The target was a probable subtilase-type protease inhibitor: MLRRSAAISAATLLCLAGAAGTAEAGSTSLYAPSAVVLSVGKGTDSGAFTVLRAATLSCMPGPSGTHPAPKAACAELKAGFAGGGFEGLLASPNPDRACPQHFDPVTVTLDGVWEGTRTSWQYTFSNACVMGVTLNGGEAFAF

The starting binder was a nanobody, numbered here sequentially along its chain: QVQLQESGGGLVQPGGSLRLSCAASGTTISINPMGWYRQAPGKERELVASISFFGILRYAESVEGRFTISRDNVKNTLYLQMNSLKPEDTAMYYCRDWDTDSWGQGTQVTVSS

Modelled complex:
């Protein structure tokens, strides 16, 4: 089990907190890593899926990766994670935009480790317009 | 080799408008995911607006409703229409092509009363 300690640490993220002597310098923290590969592609996730775009994203440690906006993407994923998945990303669709009803599925995937747990999550939209409406300007899969 | 050149920045009063242009050469941007970023002095560069691979438009919360990203495939140019400008929008603005990880040189936008 990974755990974080309040250990001192001149290696802390906050440089101005510089060493209140005991500020974590002498202790080792284990953190729960969050590092994933995000992908977007055509098809469904039932085995007939062609990946068209992929990005790496490390949120702890991080934010970093090949994602074009890692800081915003990590914030979105943290806010959208609940119950072992990322259904929070789907929670606020754009009510003002209508989409055609044709079926040309687009699937998004997230695979890796999230808060120390191996995580695999995906969602299939009926077409790219529906993906845009459902994700409603979300950053994580907008690459 | 990809080259991106921004233009259209300048000094404008609060409430005013500017349109930034990012002319591309060495690539055809018609399907490329691209974004506009800005960096104010002493701050980190932040994504302001983008067009994803599937054409999804994305805006930072601070500019939503005021800025509009678009592109002209004939002119191979990305645009950022900036309306209702505020002093907080003062920054150097950059375009970026996400396929090639290419940046332009930047264009300065200054909003002052």
């Amino acid at each position: 089990m990974l755990r974080r300690s309040a250990a001192i640490s001149a290696a802390t993220l906050l440089c101005l907190a510089g060493a209140a002597g005991t500020a974590e310098a002498g202790s080792t923290s284990l953190y729960a890593p969050s590092a994933v590969v995000l992908s977007v592609g055509k098809g469904t996730d039932s085995g007939a899926f062609t990946v068209l775009r992929a990005a790496t994203l490390s949120c702890m440690p991080g934010p970093s990766g090949t994602h074009p906006a890692p800081k915003a993407a990590c914030a979105e994923l943290k806010a959208g994670f609940a119950g072992g998945g990322f259904e929070g990303l789907l929670a606020s669709p754009n009510p003002d935009r209508a989409c055609p009803q044709h079926f040309d599925p687009v699937t998004v995937t997230l695979d890796g480790v999230w808060e120390g747990t191996r995580t695999s999550w995906q969602y299939t939209f009926s077409n790219a317009c529906v993906m845009g409406v459902t994700l409603n300007g979300g950053e994580a899969f907008a690459f | 080799q990809v080259q991106l050149q921004e233009s259209g920045g300048g000094l404008v009063q609060p409430g005013g408008s500017l349109r930034l242009s990012c002319a591309a050469s060495g690539t055809t941007i018609s399907i490329n995911p691209m974004g506009w970023y800005r960096q104010a002095p002493g701050k980190e560069r932040e994504l302001v607006a983008s067009i994803s691979f599937f054409g999804i438009l994305r805006y930072a919360e601070s500019v939503e409703g005021r800025f509009t990203i678009s592109r002209d495939n004939v002119k191979n140019t990305l645009y950022l229409q900036m309306n209702s400008l505020k002093p907080e929008d003062t920054a150097m603005y950059y375009c970026r092509d996400w396929d090639t990880d290419s940046w332009g040189q930047g264009t300065q936008v200054t909003v002052s009363s």

The target's site combined strands (Val40, Leu52, Arg53, Val106), a helix (Ala128, Met131, Gly132) and loops (Thr66 to Ala69, Gly137 to Phe143). The binder's CDR2 loop lay across all three, while CDR1 and CDR3 gathered around the target's Arg53 and Pro68. All structures and binding effects described here were inferred by computation, not observed. Each step mutated the template, meaning the best design so far, and was compared with it.

## Step 1: Pro33Leu

The binder's Pro33, in CDR1, rested against the target's Arg53. Leucine was predicted to be tolerated, ranking about level, and the template stayed. Leu33 met the target's Pro68 instead. Contacts elsewhere came and went, including the loss of a backbone hydrogen bond to the target's Phe143, and the changes may have cancelled out.

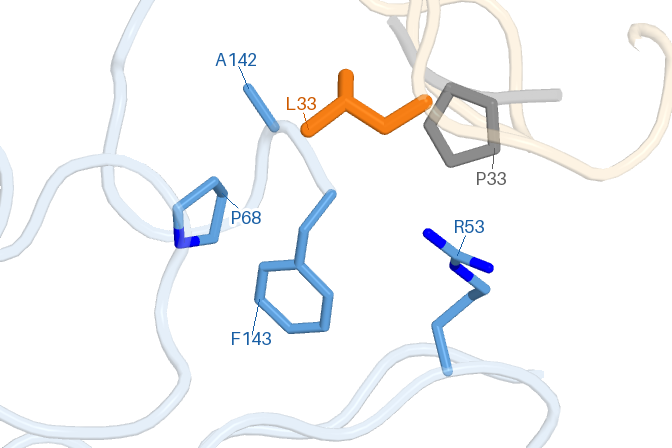
Pro33Leu, with the old side chain gray, the new one orange, and the target's Arg53, Pro68, Ala142 and Phe143 blue. In every panel, a dashed line is a polar contact in that particular model; the discussion ignores those that don't recur across predictions.

## Step 2: Phe54His, Arg58Glu, Arg96Leu

The binder's Phe54 lay in a largely nonpolar patch including the target's Val40, Leu52, Val106 and Met131. Arg58 formed a salt bridge with the target's Glu139, and Arg96 hydrogen-bonded to the target's Pro68 backbone. The variant ranked far worse, with no reliable binding pose. A polar ring in that patch or an acid facing Glu139 could each have been responsible.

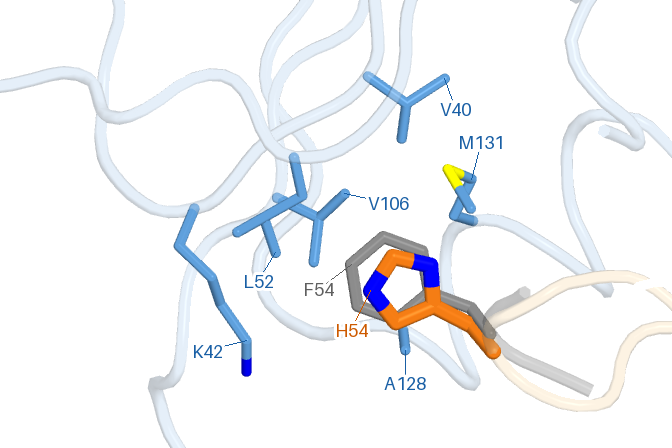
Phe54His overlaid on the template's pose, near the target's Val40, Leu52, Val106 and Met131.

## Step 3: Pro33Tyr, Arg96Lys

These mutations replaced the binder residues touching the target's Arg53 and the backbone of Pro68. The result was a predicted loss, and the binder's placement became uncertain. Lysine keeps arginine's charge but not its hydrogen-bonding geometry, though the tyrosine could equally have been the cause.

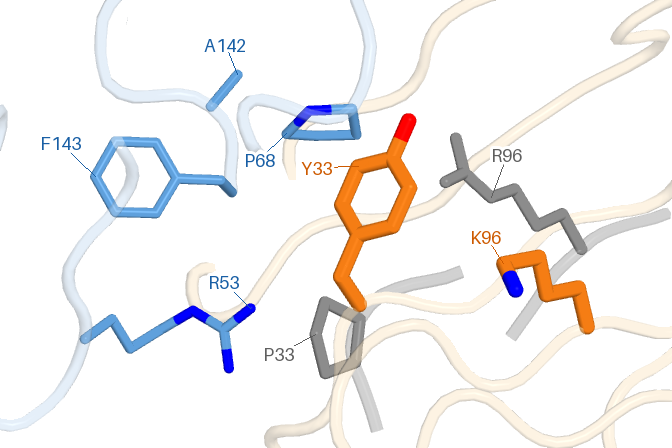
Pro33Tyr and Arg96Lys beside the target's Arg53, Pro68, Ala142 and Phe143.

## Step 4: Phe53Ile, Arg58Gly

The binder's Phe53 lay on the target's Leu52 and Arg53 and shared a backbone hydrogen bond with Phe143, while Arg58 reached Gly137 and Glu139. The pair was predicted to be severely damaging. No dependable pose emerged, plausibly because a flat ring and an entire side chain had left CDR2 together.

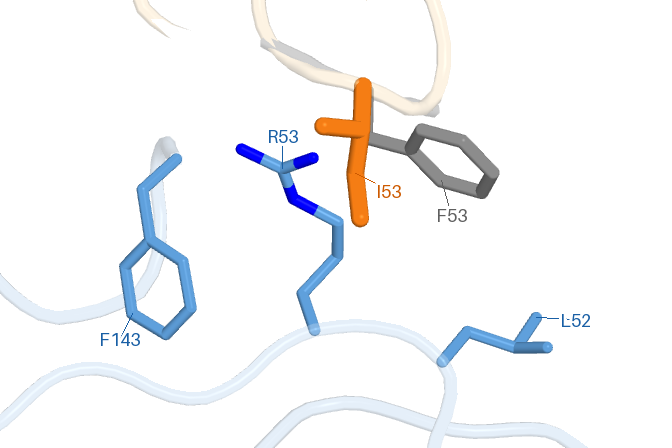
Phe53Ile superimposed on the template's pose, by the target's Leu52, Arg53 and Phe143.

## Step 5: Phe53Tyr, Leu57Ser

Here the ring lying on the target's Leu52 and Arg53 gained a hydroxyl, and the binder's Leu57, which had no consistent target contact, became serine. The variant was predicted to bind much worse and found no convincing pose. Leu57 may have supported the shape of CDR2, but neither mutation was tested alone.

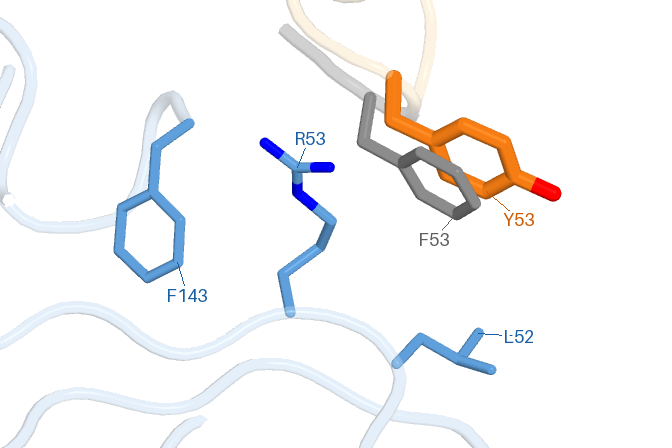
Phe53Tyr laid onto the template's pose, with the target's Leu52, Arg53 and Phe143.

## Step 6: Phe53Ile, Asp99Ser

Both original residues engaged the target's Arg53, Phe53 by packing and CDR3's Asp99 through a salt bridge. A large predicted loss followed, leaving the pose unresolved. Weakening two holds on the same arginine was a likely reason.

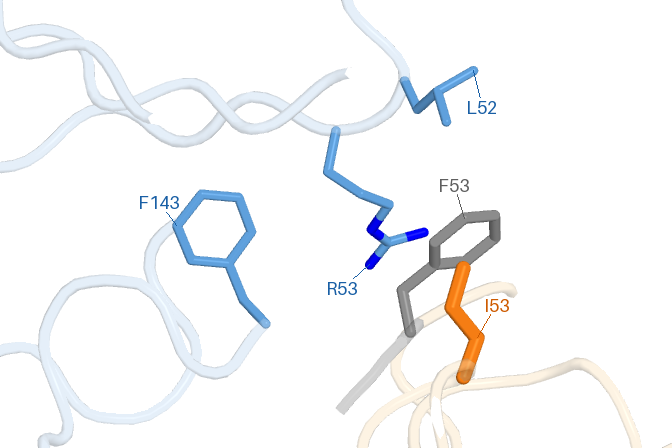
Phe53Ile placed in the template's pose, next to the target's Leu52, Arg53 and Phe143.

## Step 7: Pro33Ala

The proline against the target's Arg53 was reduced to alanine. This ranked worse, without a trustworthy pose. Since leucine had been tolerated, proline's rigidity seemed dispensable, and alanine probably offered too little nonpolar surface.

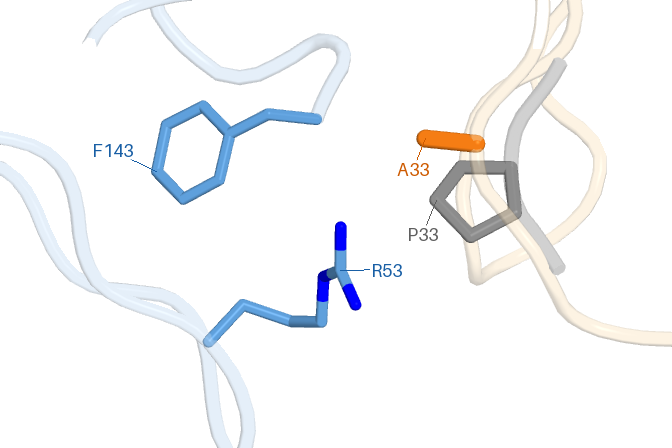
Pro33Ala near the target's Arg53 and Phe143.

## Step 8: Pro33Leu, Phe53Tyr, Arg58Ile

The binder's Pro33 and Phe53 both touched the target's Arg53, and Arg58 bonded to Glu139 and the Gly137 backbone. The combination was predicted to be advantageous and became the template.

Leu33 met the target's Pro68 and Phe143, while Tyr53 stayed on Leu52 and Arg53 without its backbone hydrogen bond. Ile58 lay against Gly137, Glu139 and Ala142, suggesting that nonpolar packing could replace the salt bridge. No single mutation could be credited, but tyrosine's acceptance here cast suspicion on Leu57Ser in step 5.

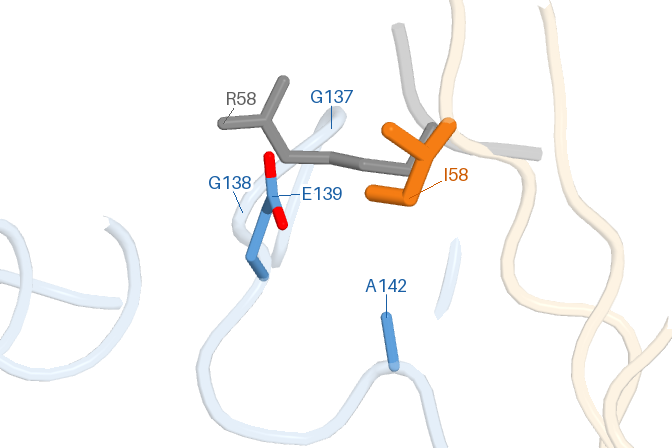
Arg58Ile against the target's Gly137, Gly138, Glu139 and Ala142.

## Step 9: Leu33Arg, Ser52Asn

The binder's Leu33 contacted the target's Pro68 and Phe143, and Ser52 sat against Ala142 and Phe143. This variant ranked far worse and could not be placed reliably. Arginine may have brought unwelcome charge near the target's Arg53, or asparagine may have crowded serine's space.

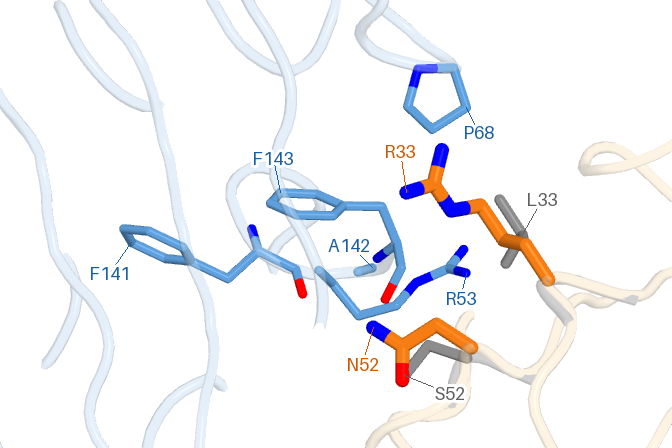
Leu33Arg and Ser52Asn overlaid on the template's pose, near the target's Arg53, Pro68, Ala142 and Phe143.

## Step 10: Tyr53Leu, Ile56Leu, Ile58Leu

Three CDR2 residues became leucine. Tyr53 had covered the target's Leu52 and Arg53, Ile56 had touched Met131 and Ala142, and Ile58 had lain along the Gly137 loop. The predicted loss was large, and no firm pose remained. All three positions stayed hydrophobic, so shape probably mattered.

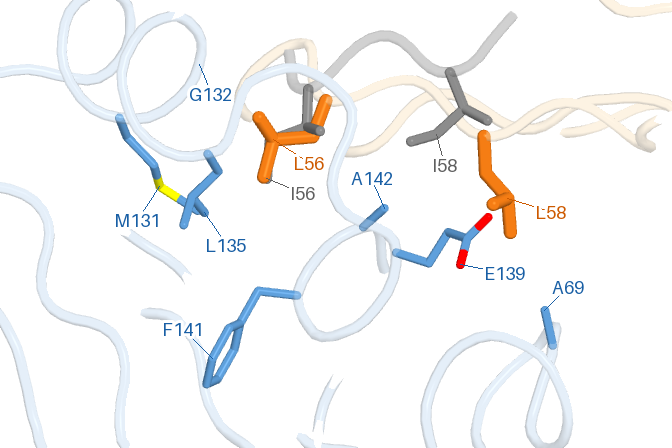
Ile56Leu and Ile58Leu near the target's Met131, Gly132, Glu139 and Ala142.

## Step 11: Ile56Leu

The binder's Ile56, against the target's Met131 and Ala142, was now mutated alone. It was predicted to be highly damaging, with no credible pose, so it could by itself account for step 10. Leucine branches one carbon farther from the backbone, which may have spoiled the fit, though the contacts did not explain so large an effect.

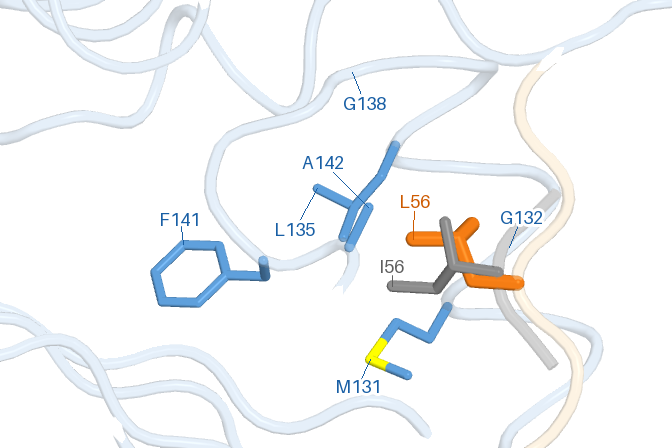
Ile56Leu superimposed on the template's pose, by the target's Met131, Leu135, Phe141 and Ala142.

## Step 12: Ile31Asp

The binder's Ile31, in CDR1, only grazed the target's Arg53. Aspartate gave a predicted gain and was carried forward. Residue 31 now made a backbone hydrogen bond to Arg53, while Leu33 lost touch with Phe143. Negative charge may have suited this arginine-bearing surface, although no new salt bridge appeared.

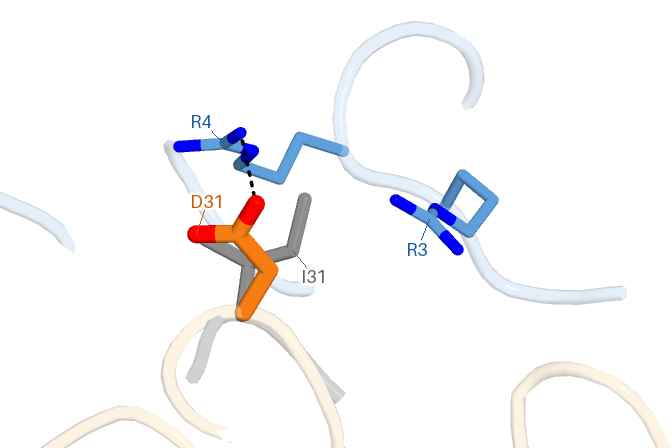
Ile31Asp with the target's Arg3 and Arg4.

## Step 13: Ser52Trp

The binder's small Ser52, against the target's Ala142 and Phe143, was given the largest side chain. The variant was predicted to bind far worse and had no well-defined pose. Together with the asparagine variant in step 9, this suggested little spare room.

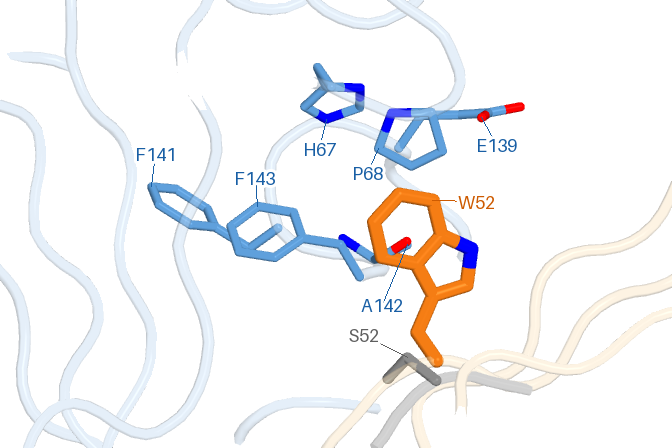
Ser52Trp laid onto the template's pose, among the target's Pro68, Glu139, Ala142 and Phe143.

## Step 14: Asn32Thr

The binder's Asn32 had no lasting contact with the target. Threonine ranked better and entered the template. It merely brushed the target's Arg53, and Asp31's backbone hydrogen bond disappeared, so the contacts did not explain the gain. An effect on CDR1's shape was possible.

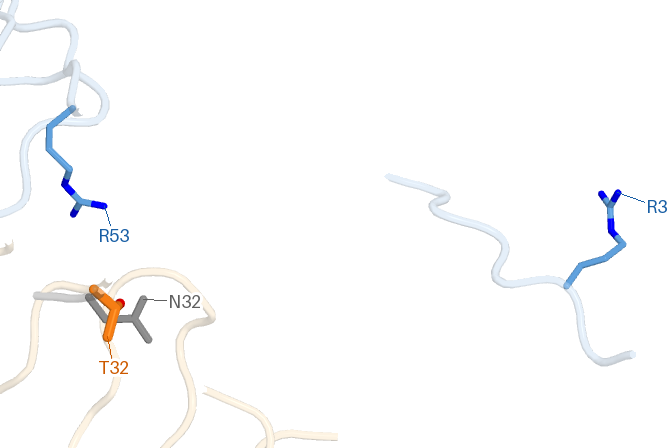
Asn32Thr with the target's Arg3 and Arg53.

## Step 15: Leu33Phe, Ile56Trp

In this template, Leu33 touched the target's Pro68, and Ile56 touched Met131, Phe141 and Ala142. The aromatic pair was predicted to bind better, and both mutations were kept.

The pose shifted. Phe33 spanned the target's Pro68, Ala142 and Phe143, and Trp56 lay on the helix at Met131 and Gly132, where glycine leaves room for a flat ring. The framework's Tyr37 and Leu47 regained contact with the Pro68 loop and the binder's Trp98 reached Arg53, while Phe54 left Gly41 and Leu52. The rings probably favored a better seating, though their contributions were not separated.

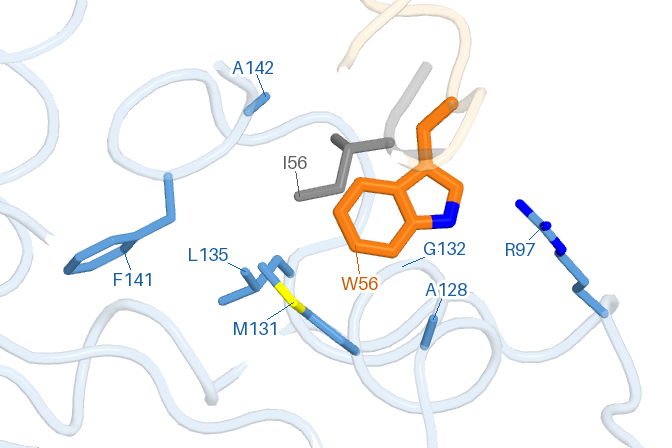
Ile56Trp beside the target's Ala128, Met131, Gly132 and Leu135.

## Step 16: Phe33Leu, Tyr53Phe, Trp56Ile

This step reverted the rings on the target's Pro68 loop and helix. It also removed the hydroxyl from Tyr53, which lay on Leu52 and Arg53 and had recovered its backbone bond to Phe143. The variant ranked worse. The pose shifted again, Leu33 held only Pro68, and that backbone bond vanished along with the regained framework contacts. This supported the inference that Phe33 and Trp56 helped seat the binder, while leaving the hydroxyl's role open.

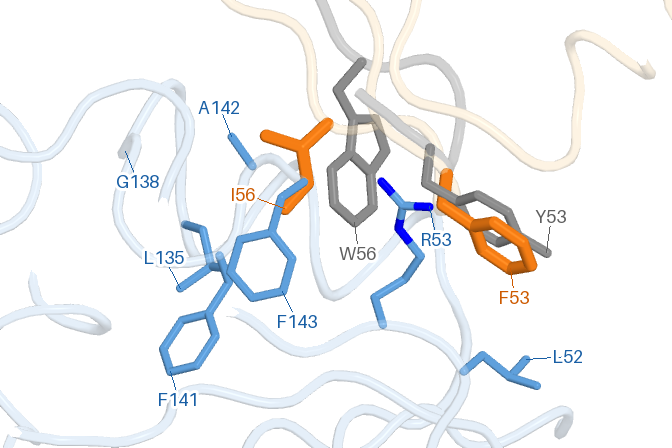
Trp56Ile and Tyr53Phe near the target's Leu52, Arg53, Phe141 and Ala142.

## Step 17: Phe54Lys, Trp98Tyr, Thr100Leu

The binder's Phe54 sat on the target's Val40, Val106 and Ala128. Trp98 contacted Arg53, Ala55, Pro68 and Phe143 and hydrogen-bonded to the Thr66 backbone, whereas Thr100 had no regular partner. The set was predicted to be very damaging, and no reliable pose survived. Charge in the nonpolar patch and the loss of tryptophan's broad ring were both plausible causes.

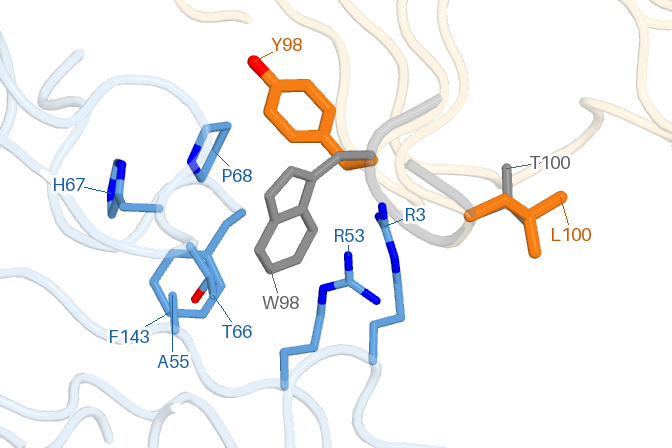
Trp98Tyr and Thr100Leu overlaid on the template's pose, near the target's Arg53, Thr66, Pro68 and Phe143.

## Step 18: Phe33Gly, Asp101Trp

The binder's Phe33 bridged the target's Pro68, Ala142 and Phe143, while Asp101 made no steady contact. The outcome was a large predicted loss. In the shifted pose, Gly33 scarcely reached the target's Arg53, and Trp98 lost both its Arg53 contact and its hydrogen bond to Thr66. Trp101 settled on Thr66, but apparently could not make up for the space emptied at position 33.

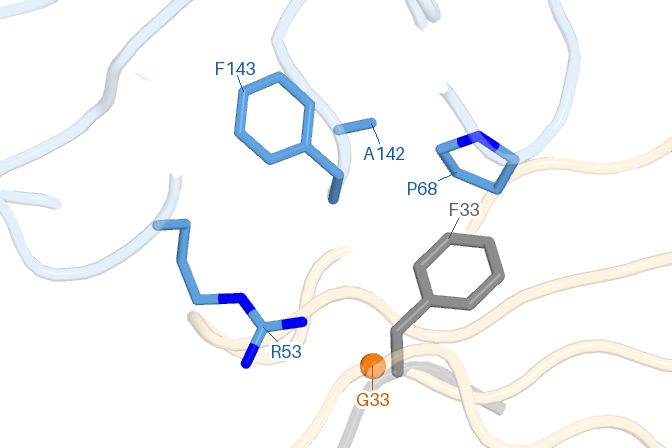
Phe33Gly with the target's Arg53, Pro68, Ala142 and Phe143.

## What the target wants

The best design was the template from step 15: QVQLQESGGGLVQPGGSLRLSCAASGTTISDTFMGWYRQAPGKERELVASISYFGWLIYAESVEGRFTISRDNVKNTLYLQMNSLKPEDTAMYYCRDWDTDSWGQGTQVTVSS

It carried Ile31Asp, Asn32Thr, Pro33Phe, Phe53Tyr, Ile56Trp and Arg58Ile, and ranked far better than the start, with a confidently predicted interface.

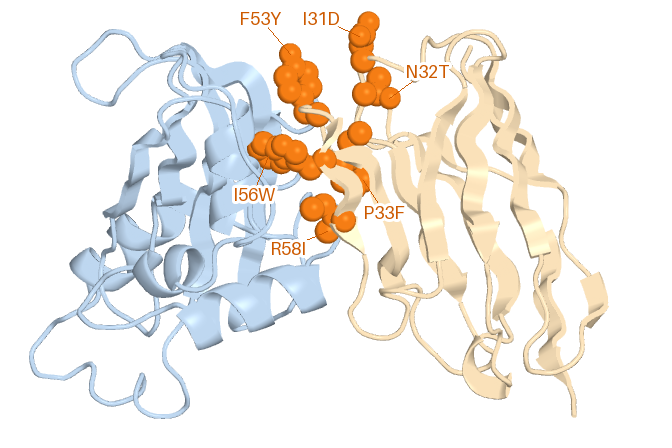
The final complex, with the target pale blue, the binder pale orange and the mutated side chains as orange spheres.

The predictions favored an interface carried by aromatic binder residues: Phe33 between the target's Pro68 and Phe143, Tyr53 on Leu52 and Arg53, Phe54 in the Val40 and Val106 patch, Trp56 on the helix, and Trp98 by the Thr66 loop. Around them, they favored a small Ser52, a nonpolar Ile58 and an acidic Asp99 paired with the target's Arg53. Asp31 and Thr32 each brought a predicted gain for less clear reasons.

The clearest changes to avoid, each tested alone, were alanine at 33, tryptophan at 52 and leucine at 56. Polar or charged residues at 54, aliphatic residues at 53 and serine at 57 were also disfavored, but only ever in combination with other mutations.